The target was the HRDC domain of the Drosophila melanogaster exosome complex component 10 homolog. Its binding site lay mostly on helices and combined exposed hydrophobic side chains with charged and polar ones.

Target sequence: DNRQLYALRGIFEWRDATARSEDESYGYVLPNHMMLQIAESLPREMQGILACCNPIPPLVRQQLHTLHQIVLKARDQPLVK

The starting design was a minibinder of 87 residues: SAAEDAGRAARFAPLIFNSLRRSTDKDDLIDLALLLYFAFDAVNGIDNPDDAAEEQLVASLRRMSSDEIVRVGKGFEDGVMRAYRRQ

Backbone model:
């Protein structure tokens, strides 16, 4: 649904910005499969994000609150038919 | 697992493309096309392309018109769906 896409776009933007600021690859910050899994599952709680990340990337651990806020914002989007 | 990753990519591809078709912002078009490219890689078992390949794609997309970007995105979506059906 549109909330999953909203989450995917937000996480992608976060990853891109983080990769630039930390001078790291996309895969080091957050592998694509983990990004897609977080966006699809739309976890309500931080623990749900952690469940998608095994092993958890260090920058995800550092910024878990930020990722959680991105997901919560996506969950609040109105559903579009 | 790789099968779960491929299935997820195939579920996202139409969502991304539908948003791509509706976008009027060039930066948004480029981001959505990149996400479709990542979905195409995922269905083919590639988790992250190297930075050079990604940078080259972005540079190419920046030189394209909106219509050309949509056609590229459609190609990625078609590739995702074709590859997934083979599985």
């Amino acid at each position: 649904d549109n909330r999953q896409l909203y989450a995917l776009r937000g996480i992608f933007e976060w990853r891109d910005a983080t990769a630039r600021s930390e001078d790291e690859s996309y895969g080091y910050v957050l592998p694509n499969h983990m990004m897609l899994q977080i966006a699809e599952s739309l976890p309500r709680e931080m623990q749900g994000i952690l469940a998608c990340c095994n092993p958890i990337p260090p920058l995800v651990r550092q910024q878990l609150h930020t990722l959680h806020q991105i997901v919560l914002k996506a969950r609040d989007q109105p559903l579009v038919k | 697992s790789a099968a779960e990753d491929a299935g997820r990519a195939a579920r996202f591809a139409p969502l991304i493309f539908n948003s791509l078709r509706r976008s009027t912002d060039k930066d948004d078009l480029i981001d959505l096309a990149l996400l479709l490219y990542f979905a195409f890689d995922a269905v083919n078992g590639i988790d992250n392309p190297d930075d050079a390949a990604e940078e080259q794609l972005v540079a190419s997309l920046r030189r394209m018109s909106s219509d050309e970007i949509v056609r590229v995105g459609k190609g990625f979506e078609d590739g995702v769906m074709r590859a997934y059906r083979r599985q």

All structures and outcomes described here were computed, and none has been tested by experiment.

In the starting design, helix 1 set binder F12 against target Q4, L8, L36, A39 and E40, while binder R8 and R11 formed salt bridges with target E40. Helix 2 covered the target's own F12 and reached target R9. The following loop met target N32 and H33, and helix 3 touched target Y26. Each trial was built on the best design so far and compared with it.

## Trial 1: R8→M + N48→E

Binder R8, in helix 1, lay against target L36 and Q37 and paired with E40, while binder N48, in the loop, touched target G27 and hydrogen-bonded to N32. With R8→M + N48→E, the binder likely ranked far below the starting design. Methionine kept the packing but not the salt bridge, and glutamate made no lasting contact. Lost polar interactions may have contributed, but this trial could not separate the mutations.

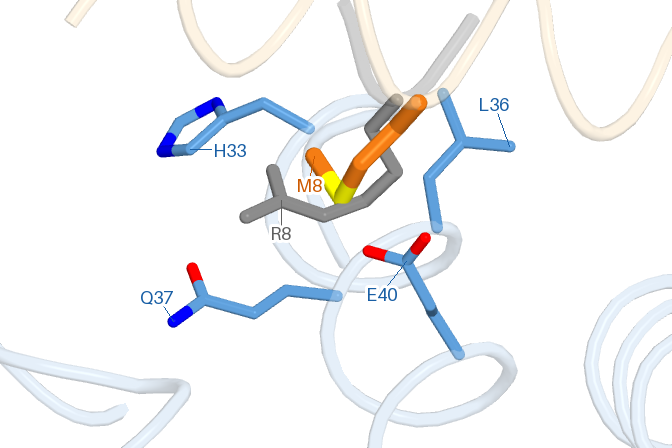
Binder R8→M beside target H33, L36, Q37 and E40, with the old side chain gray, the new one orange and target residues blue. In every panel, a dashed line is a polar contact in that particular model; a bond that most other predictions lack is treated as absent in the text.

## Trial 2: D51→Y

Binder D51, in helix 3, only grazed target S25 and Y26. All told, the D51→Y variant was predicted to bind about as strongly as the starting design. Tyrosine packed against both residues and hydrogen-bonded to the target backbone from S25 to G27. However, binder D47 and N48 lost some of their contacts, which may have offset the gain.

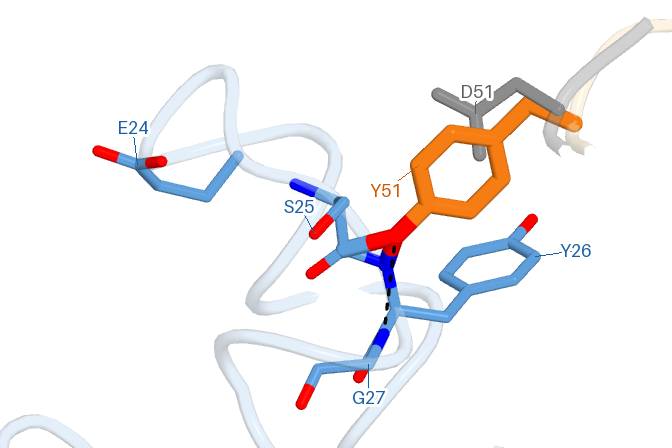
Binder D51→Y beside target E24, S25, Y26 and G27.

## Trial 3: R8→V

R8→V put a short, branched side chain in place of the binder arginine that spanned target L36, Q37 and E40. Predicted affinity was essentially unaltered. Valine still touched target L36 and E40 but could form no salt bridge, suggesting that this charge pair was dispensable, perhaps because binder R11 also paired with target E40.

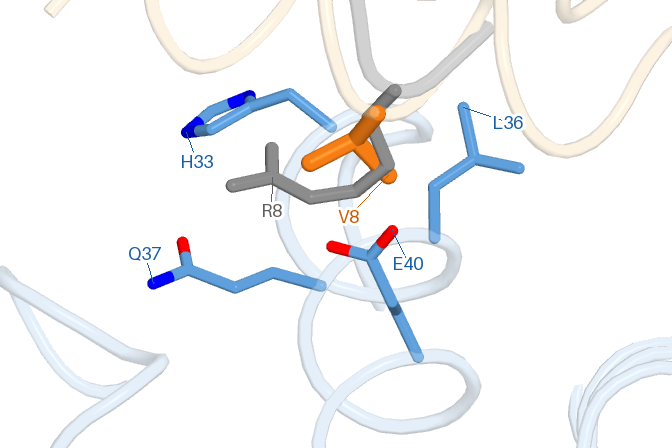
Binder R8→V beside target H33, L36, Q37 and E40.

## Trial 4: N48→E

N48→E alone replaced the binder amide that hydrogen-bonded to the backbone and side chain of target N32. For this mutation, modelled binding was lower. Glutamate found no stable partner, and neighboring binder D47 lost backbone hydrogen bonds. Asparagine's side chain can donate hydrogen bonds whereas a carboxylate cannot, which probably mattered here. The loss was smaller than in trial 1, suggesting that methionine had added to the damage in that pair.

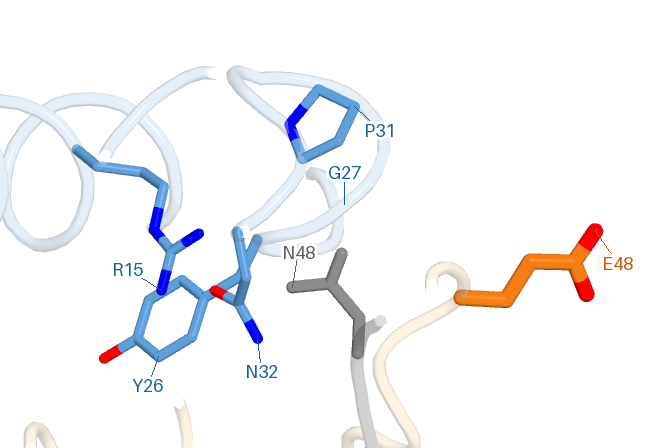
Binder N48→E beside target R15, Y26, G27, P31 and N32.

## Trial 5: D31→W

Binder D31, in helix 2, rested on target F12, close to the like charge of target E13. With D31→W, the binder likely ranked below the starting design. Tryptophan contacted both residues and removed the repulsion, but binder I16 and L32 lost their packing with target L8 and R9, respectively. The bulky ring may have disturbed how the helices sat.

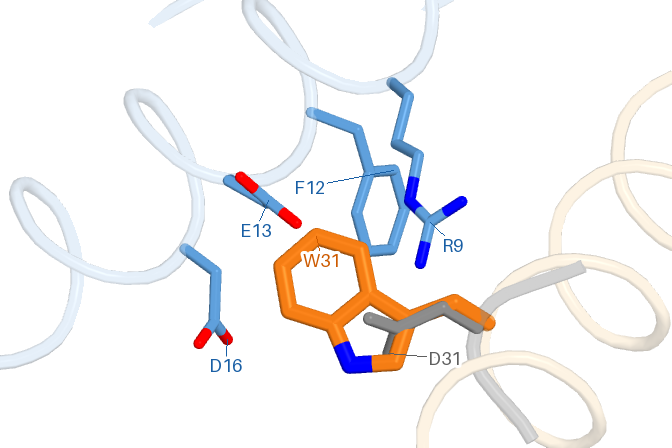
Binder D31→W beside target R9, F12, E13 and D16.

## Trial 6: F38→I

Binder F38, in helix 2, contacted target F12, Y26 and N32. Overall, the F38→I variant was predicted to bind more strongly, and it became the best design so far. Isoleucine kept target F12 and N32 and exchanged Y26 for M35, while binder L15 and D51 gained packing with target D1 and Y26, respectively. A compact, branched side chain probably fitted this hydrophobic patch better than a flat ring.

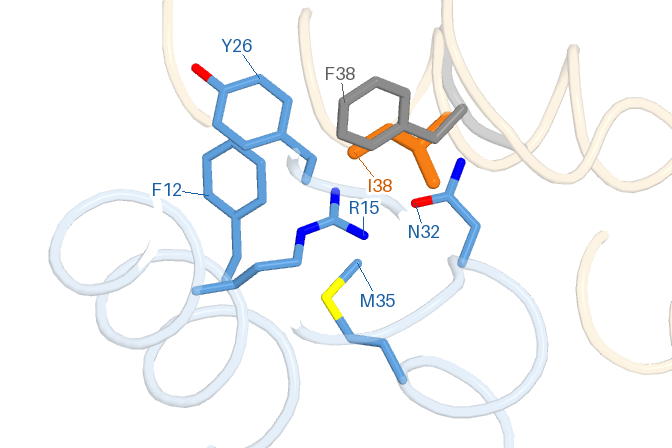
Binder F38→I beside target F12, R15, Y26, N32 and M35.

## Trial 7: I16→T

In the design carrying F38→I, binder I16 of helix 1 only brushed target L5 and L8. With I16→T, computed affinity was little changed. Threonine settled against target L5, and binder D31 gained a salt bridge to target R9. So lightly engaged a position could apparently accept a smaller, more polar residue.

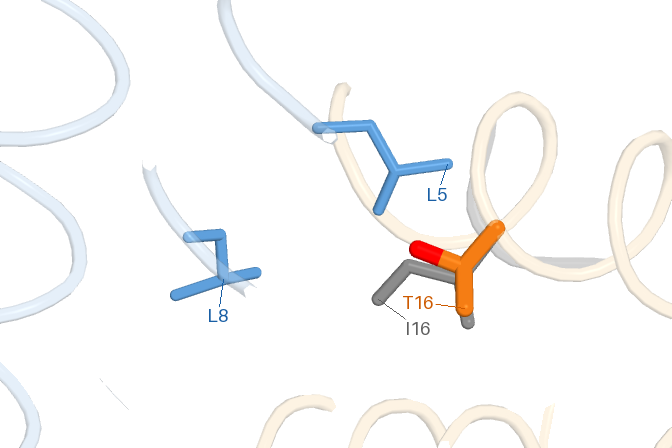
Binder I16→T beside target L5 and L8.

## Trial 8: F12→Y

F12→Y added a hydroxyl to the helix 1 ring that sat among target Q4, L8, L36, A39 and E40. Predicted binding to the target was far lower. Tyrosine hydrogen-bonded to the backbone of target L36 and E40 but lost Q4 and A39, and binder I38 parted from target M35. The pocket probably could not hold the hydroxyl without displacing the ring, a cost that the new hydrogen bonds did not repay.

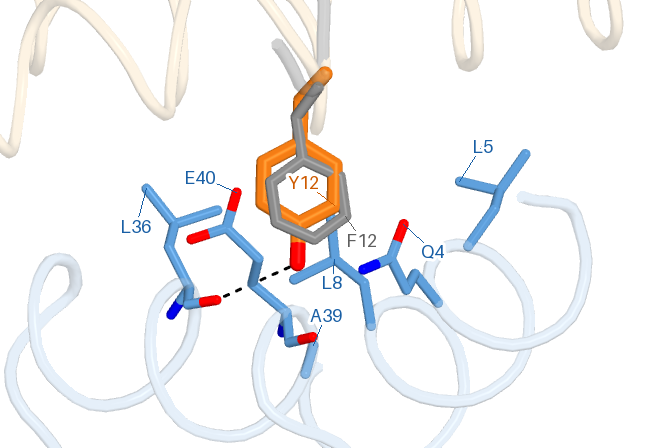
Binder F12→Y beside target Q4, L5, L8, L36, A39 and E40.

## Trial 9: D31→E + V58→R

Binder D31 lay near target E13 without packing against it, and binder V58, in helix 3, had no consistent target contact. With D31→E + V58→R, the binder likely ranked above the best design so far, and both mutations were carried forward. Binder E31 paired with target R9 and touched F12 and E13. Binder R58 paired with target D16, while binder E55 engaged target R20 and Y26. The longer side chains seemed to reach enough opposite charges to outweigh nearby like charges, although neither mutation could be credited alone.

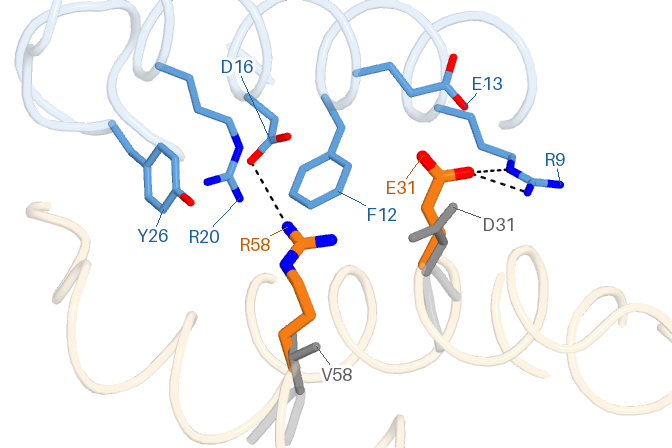
Binder D31→E + V58→R beside target R9, F12, E13, D16, R20 and Y26.

## Trial 10: D5→R + A42→V

Binder D5, in helix 1, touched target H33, and binder A42, in helix 2, scarcely reached target L36. All told, the D5→R + A42→V variant was expected to bind much like the best design so far. Arginine added a hydrogen bond to target H33, and valine packed against target N32 and L36. The contacts did not explain why these additions brought no benefit.

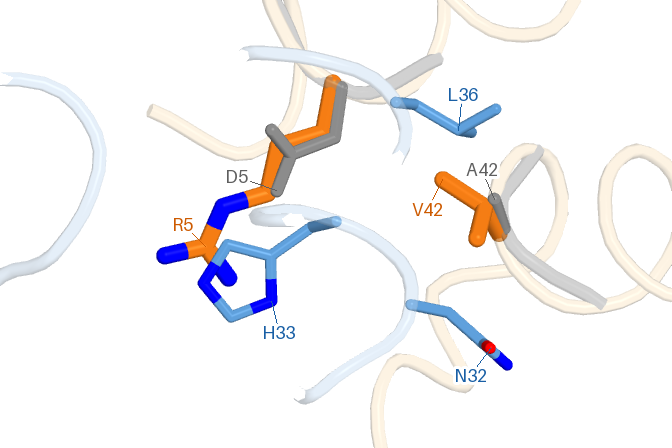
Binder D5→R + A42→V beside target N32, H33 and L36.

## Trial 11: D51→E + R58→E

Binder D51 lay against target S25 and Y26 and hydrogen-bonded to the latter's backbone, while binder R58 paired with target D16. Predicted affinity for D51→E + R58→E was about the same. Binder E51 reproduced the aspartate's contacts, whereas binder E58 had no lasting partner. The salt bridge at position 58 therefore seemed inessential, unless the other mutation compensated for its loss.

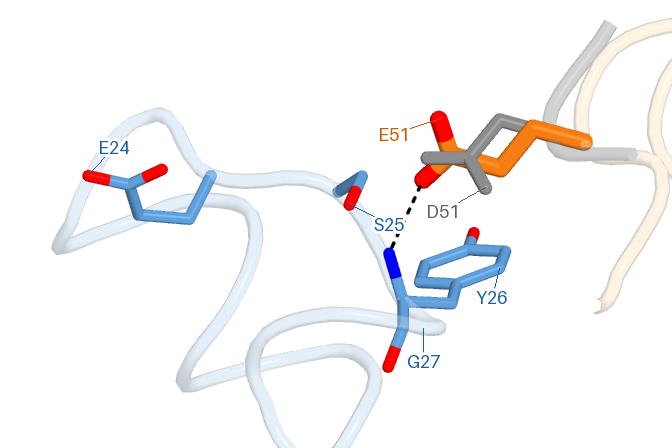
Binder D51→E beside target E24, S25, Y26 and G27.

## Trial 12: D28→E

Binder D28, in helix 2, formed a salt bridge with target R9. For D28→E, modelled binding held steady. Glutamate kept the bridge and added packing against the same arginine, whose flexible side chain could probably accommodate an acid of either length.

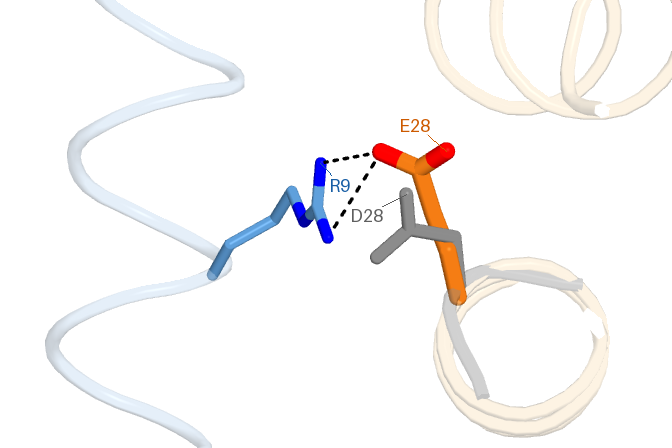
Binder D28→E beside target R9.

## Trial 13: R58→W

Binder R58 paired with target D16 while lying close to the positive charge of target R20. With R58→W, the binder likely ranked below the best design so far. Tryptophan made no persistent target contact. Loss of the salt bridge was at most a partial explanation, since trial 11 had tolerated it. A large hydrophobic ring may also have been poorly suited to these charged surroundings.

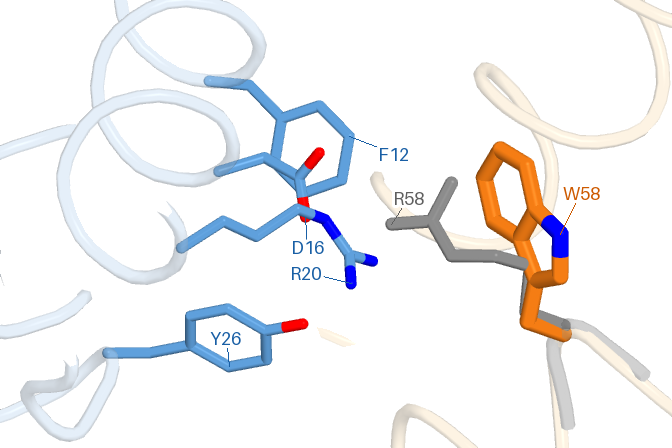
Binder R58→W beside target F12, D16, R20 and Y26.

## Trial 14: E54→M

Binder E54, in helix 3, formed a salt bridge with target R15 and leaned on Y26. On balance, the E54→M variant was predicted to bind slightly more strongly, and the mutation was kept. Methionine gave up the bridge but contacted both target F12 and Y26. A flexible nonpolar side chain against these aromatic rings was apparently worth a little more than the charge pair.

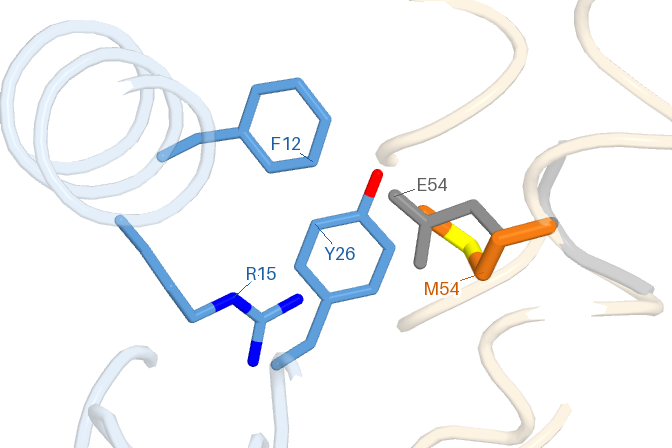
Binder E54→M beside target F12, R15 and Y26.

## Trial 15: L32→D

Binder L32, in helix 2, lay against target R9. Computed affinity for L32→D was essentially unaltered. Aspartate formed a salt bridge with that arginine, but binder D28 and E31 lost theirs. The acids probably competed for one partner, so the new interaction merely replaced existing ones.

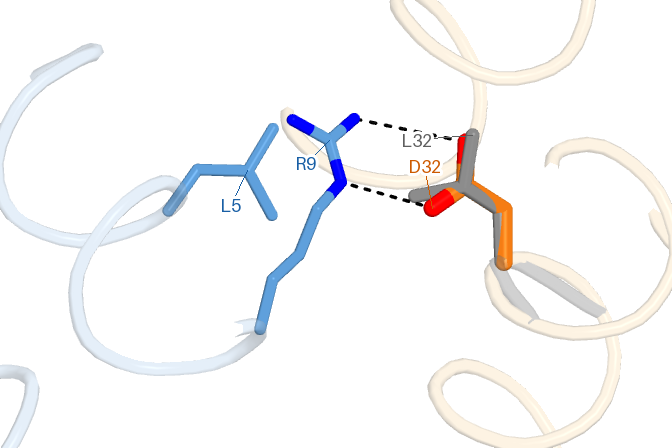
Binder L32→D beside target L5 and R9.

## Trial 16: S19→E + R22→N

In helix 1, binder S19 made only glancing contact with target L5 and R9, and binder R22 had no regular target partner. For S19→E + R22→N, predicted binding stayed level. Glutamate touched target L5 and paired with R9, asparagine remained unengaged, and binder L15 lost target D1. Another acid may have offered little to an arginine already well supplied with them.

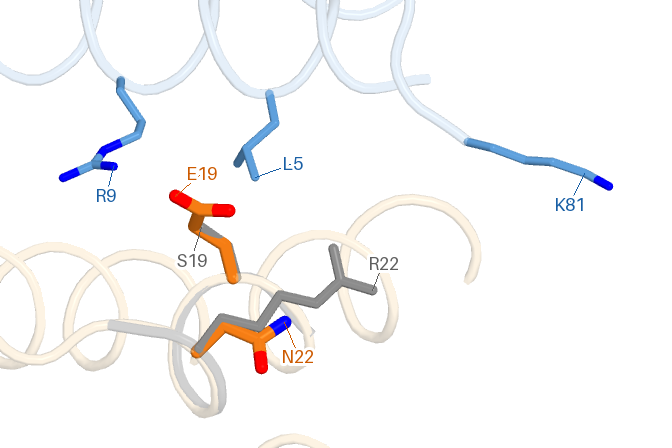
Binder S19→E + R22→N with target L5, R9 and K81.

## Trial 17: D5→R

D5→R, now on its own, reversed the charge of the binder residue resting on target H33. The variant likely ranked slightly below the best design so far. Arginine hydrogen-bonded to that histidine, but binder D47 lost its own hydrogen bond to it. This exchange, not seen in trial 10, may have accounted for the small cost.

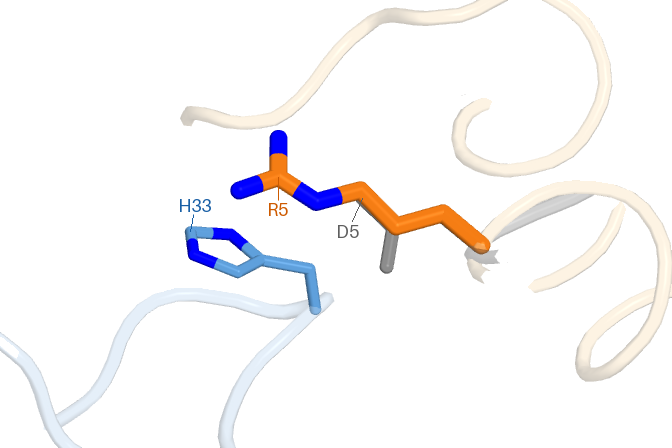
Binder D5→R beside target H33.

## Trial 18: R8→S

Binder R8 still lay across target L36 and Q37 and paired with E40. All told, the R8→S variant was predicted to bind about as well as the best design so far. Serine made only a hydrogen bond to target E40, and binder D47 lost contact with target H33. As with valine, the long arginine side chain appeared unnecessary.

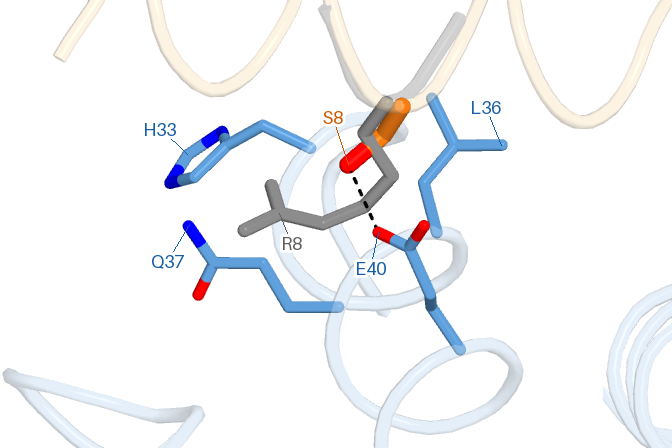
Binder R8→S beside target H33, L36, Q37 and E40.

## The resulting design and the target's preferences

The best design overall came from trial 14 and carried D31→E + F38→I + E54→M + V58→R. It ranked far above the starting design in predicted binding, and its interface was modelled with confidence.

Final sequence: SAAEDAGRAARFAPLIFNSLRRSTDKDDLIELALLLYIAFDAVNGIDNPDDAAMEQLRASLRRMSSDEIVRVGKGFEDGVMRAYRRQ

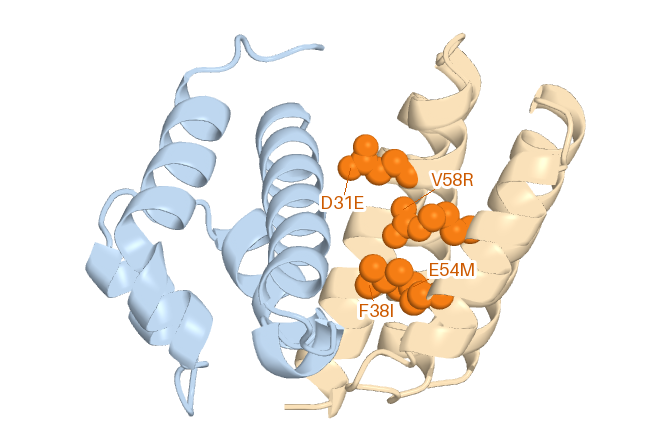
The whole final complex, with the target pale blue, the binder pale orange and the side chains that differ from the start as orange spheres.

The predictions favored a closely fitted hydrophobic center. Binder position 12 was best served by phenylalanine in the pocket lined by target L8, L36 and A39. Binder L34, L35 and I38 covered target F12, with isoleucine preferred to phenylalanine at 38. Methionine at binder position 54, against target F12 and Y26, gave a slight further advantage.

Around this center, the predictions favored complementary polar groups. These included an acid at binder position 28 facing target R9 and, tested together, glutamate at 31 and arginine at 58 facing target R9 and D16. Asparagine was preferred to glutamate at binder position 48, although its contacts did not persist in the final complex. Binder positions 8, 16 and 51 tolerated quite different side chains.

The changes to avoid were tyrosine at binder position 12, tryptophan at 31 or 58, glutamate at 48 (especially with methionine at 8) and, more mildly, arginine alone at 5. Further acids around target R9 brought no predicted gain, and new hydrogen bonds were of little use where they came at the expense of existing contacts.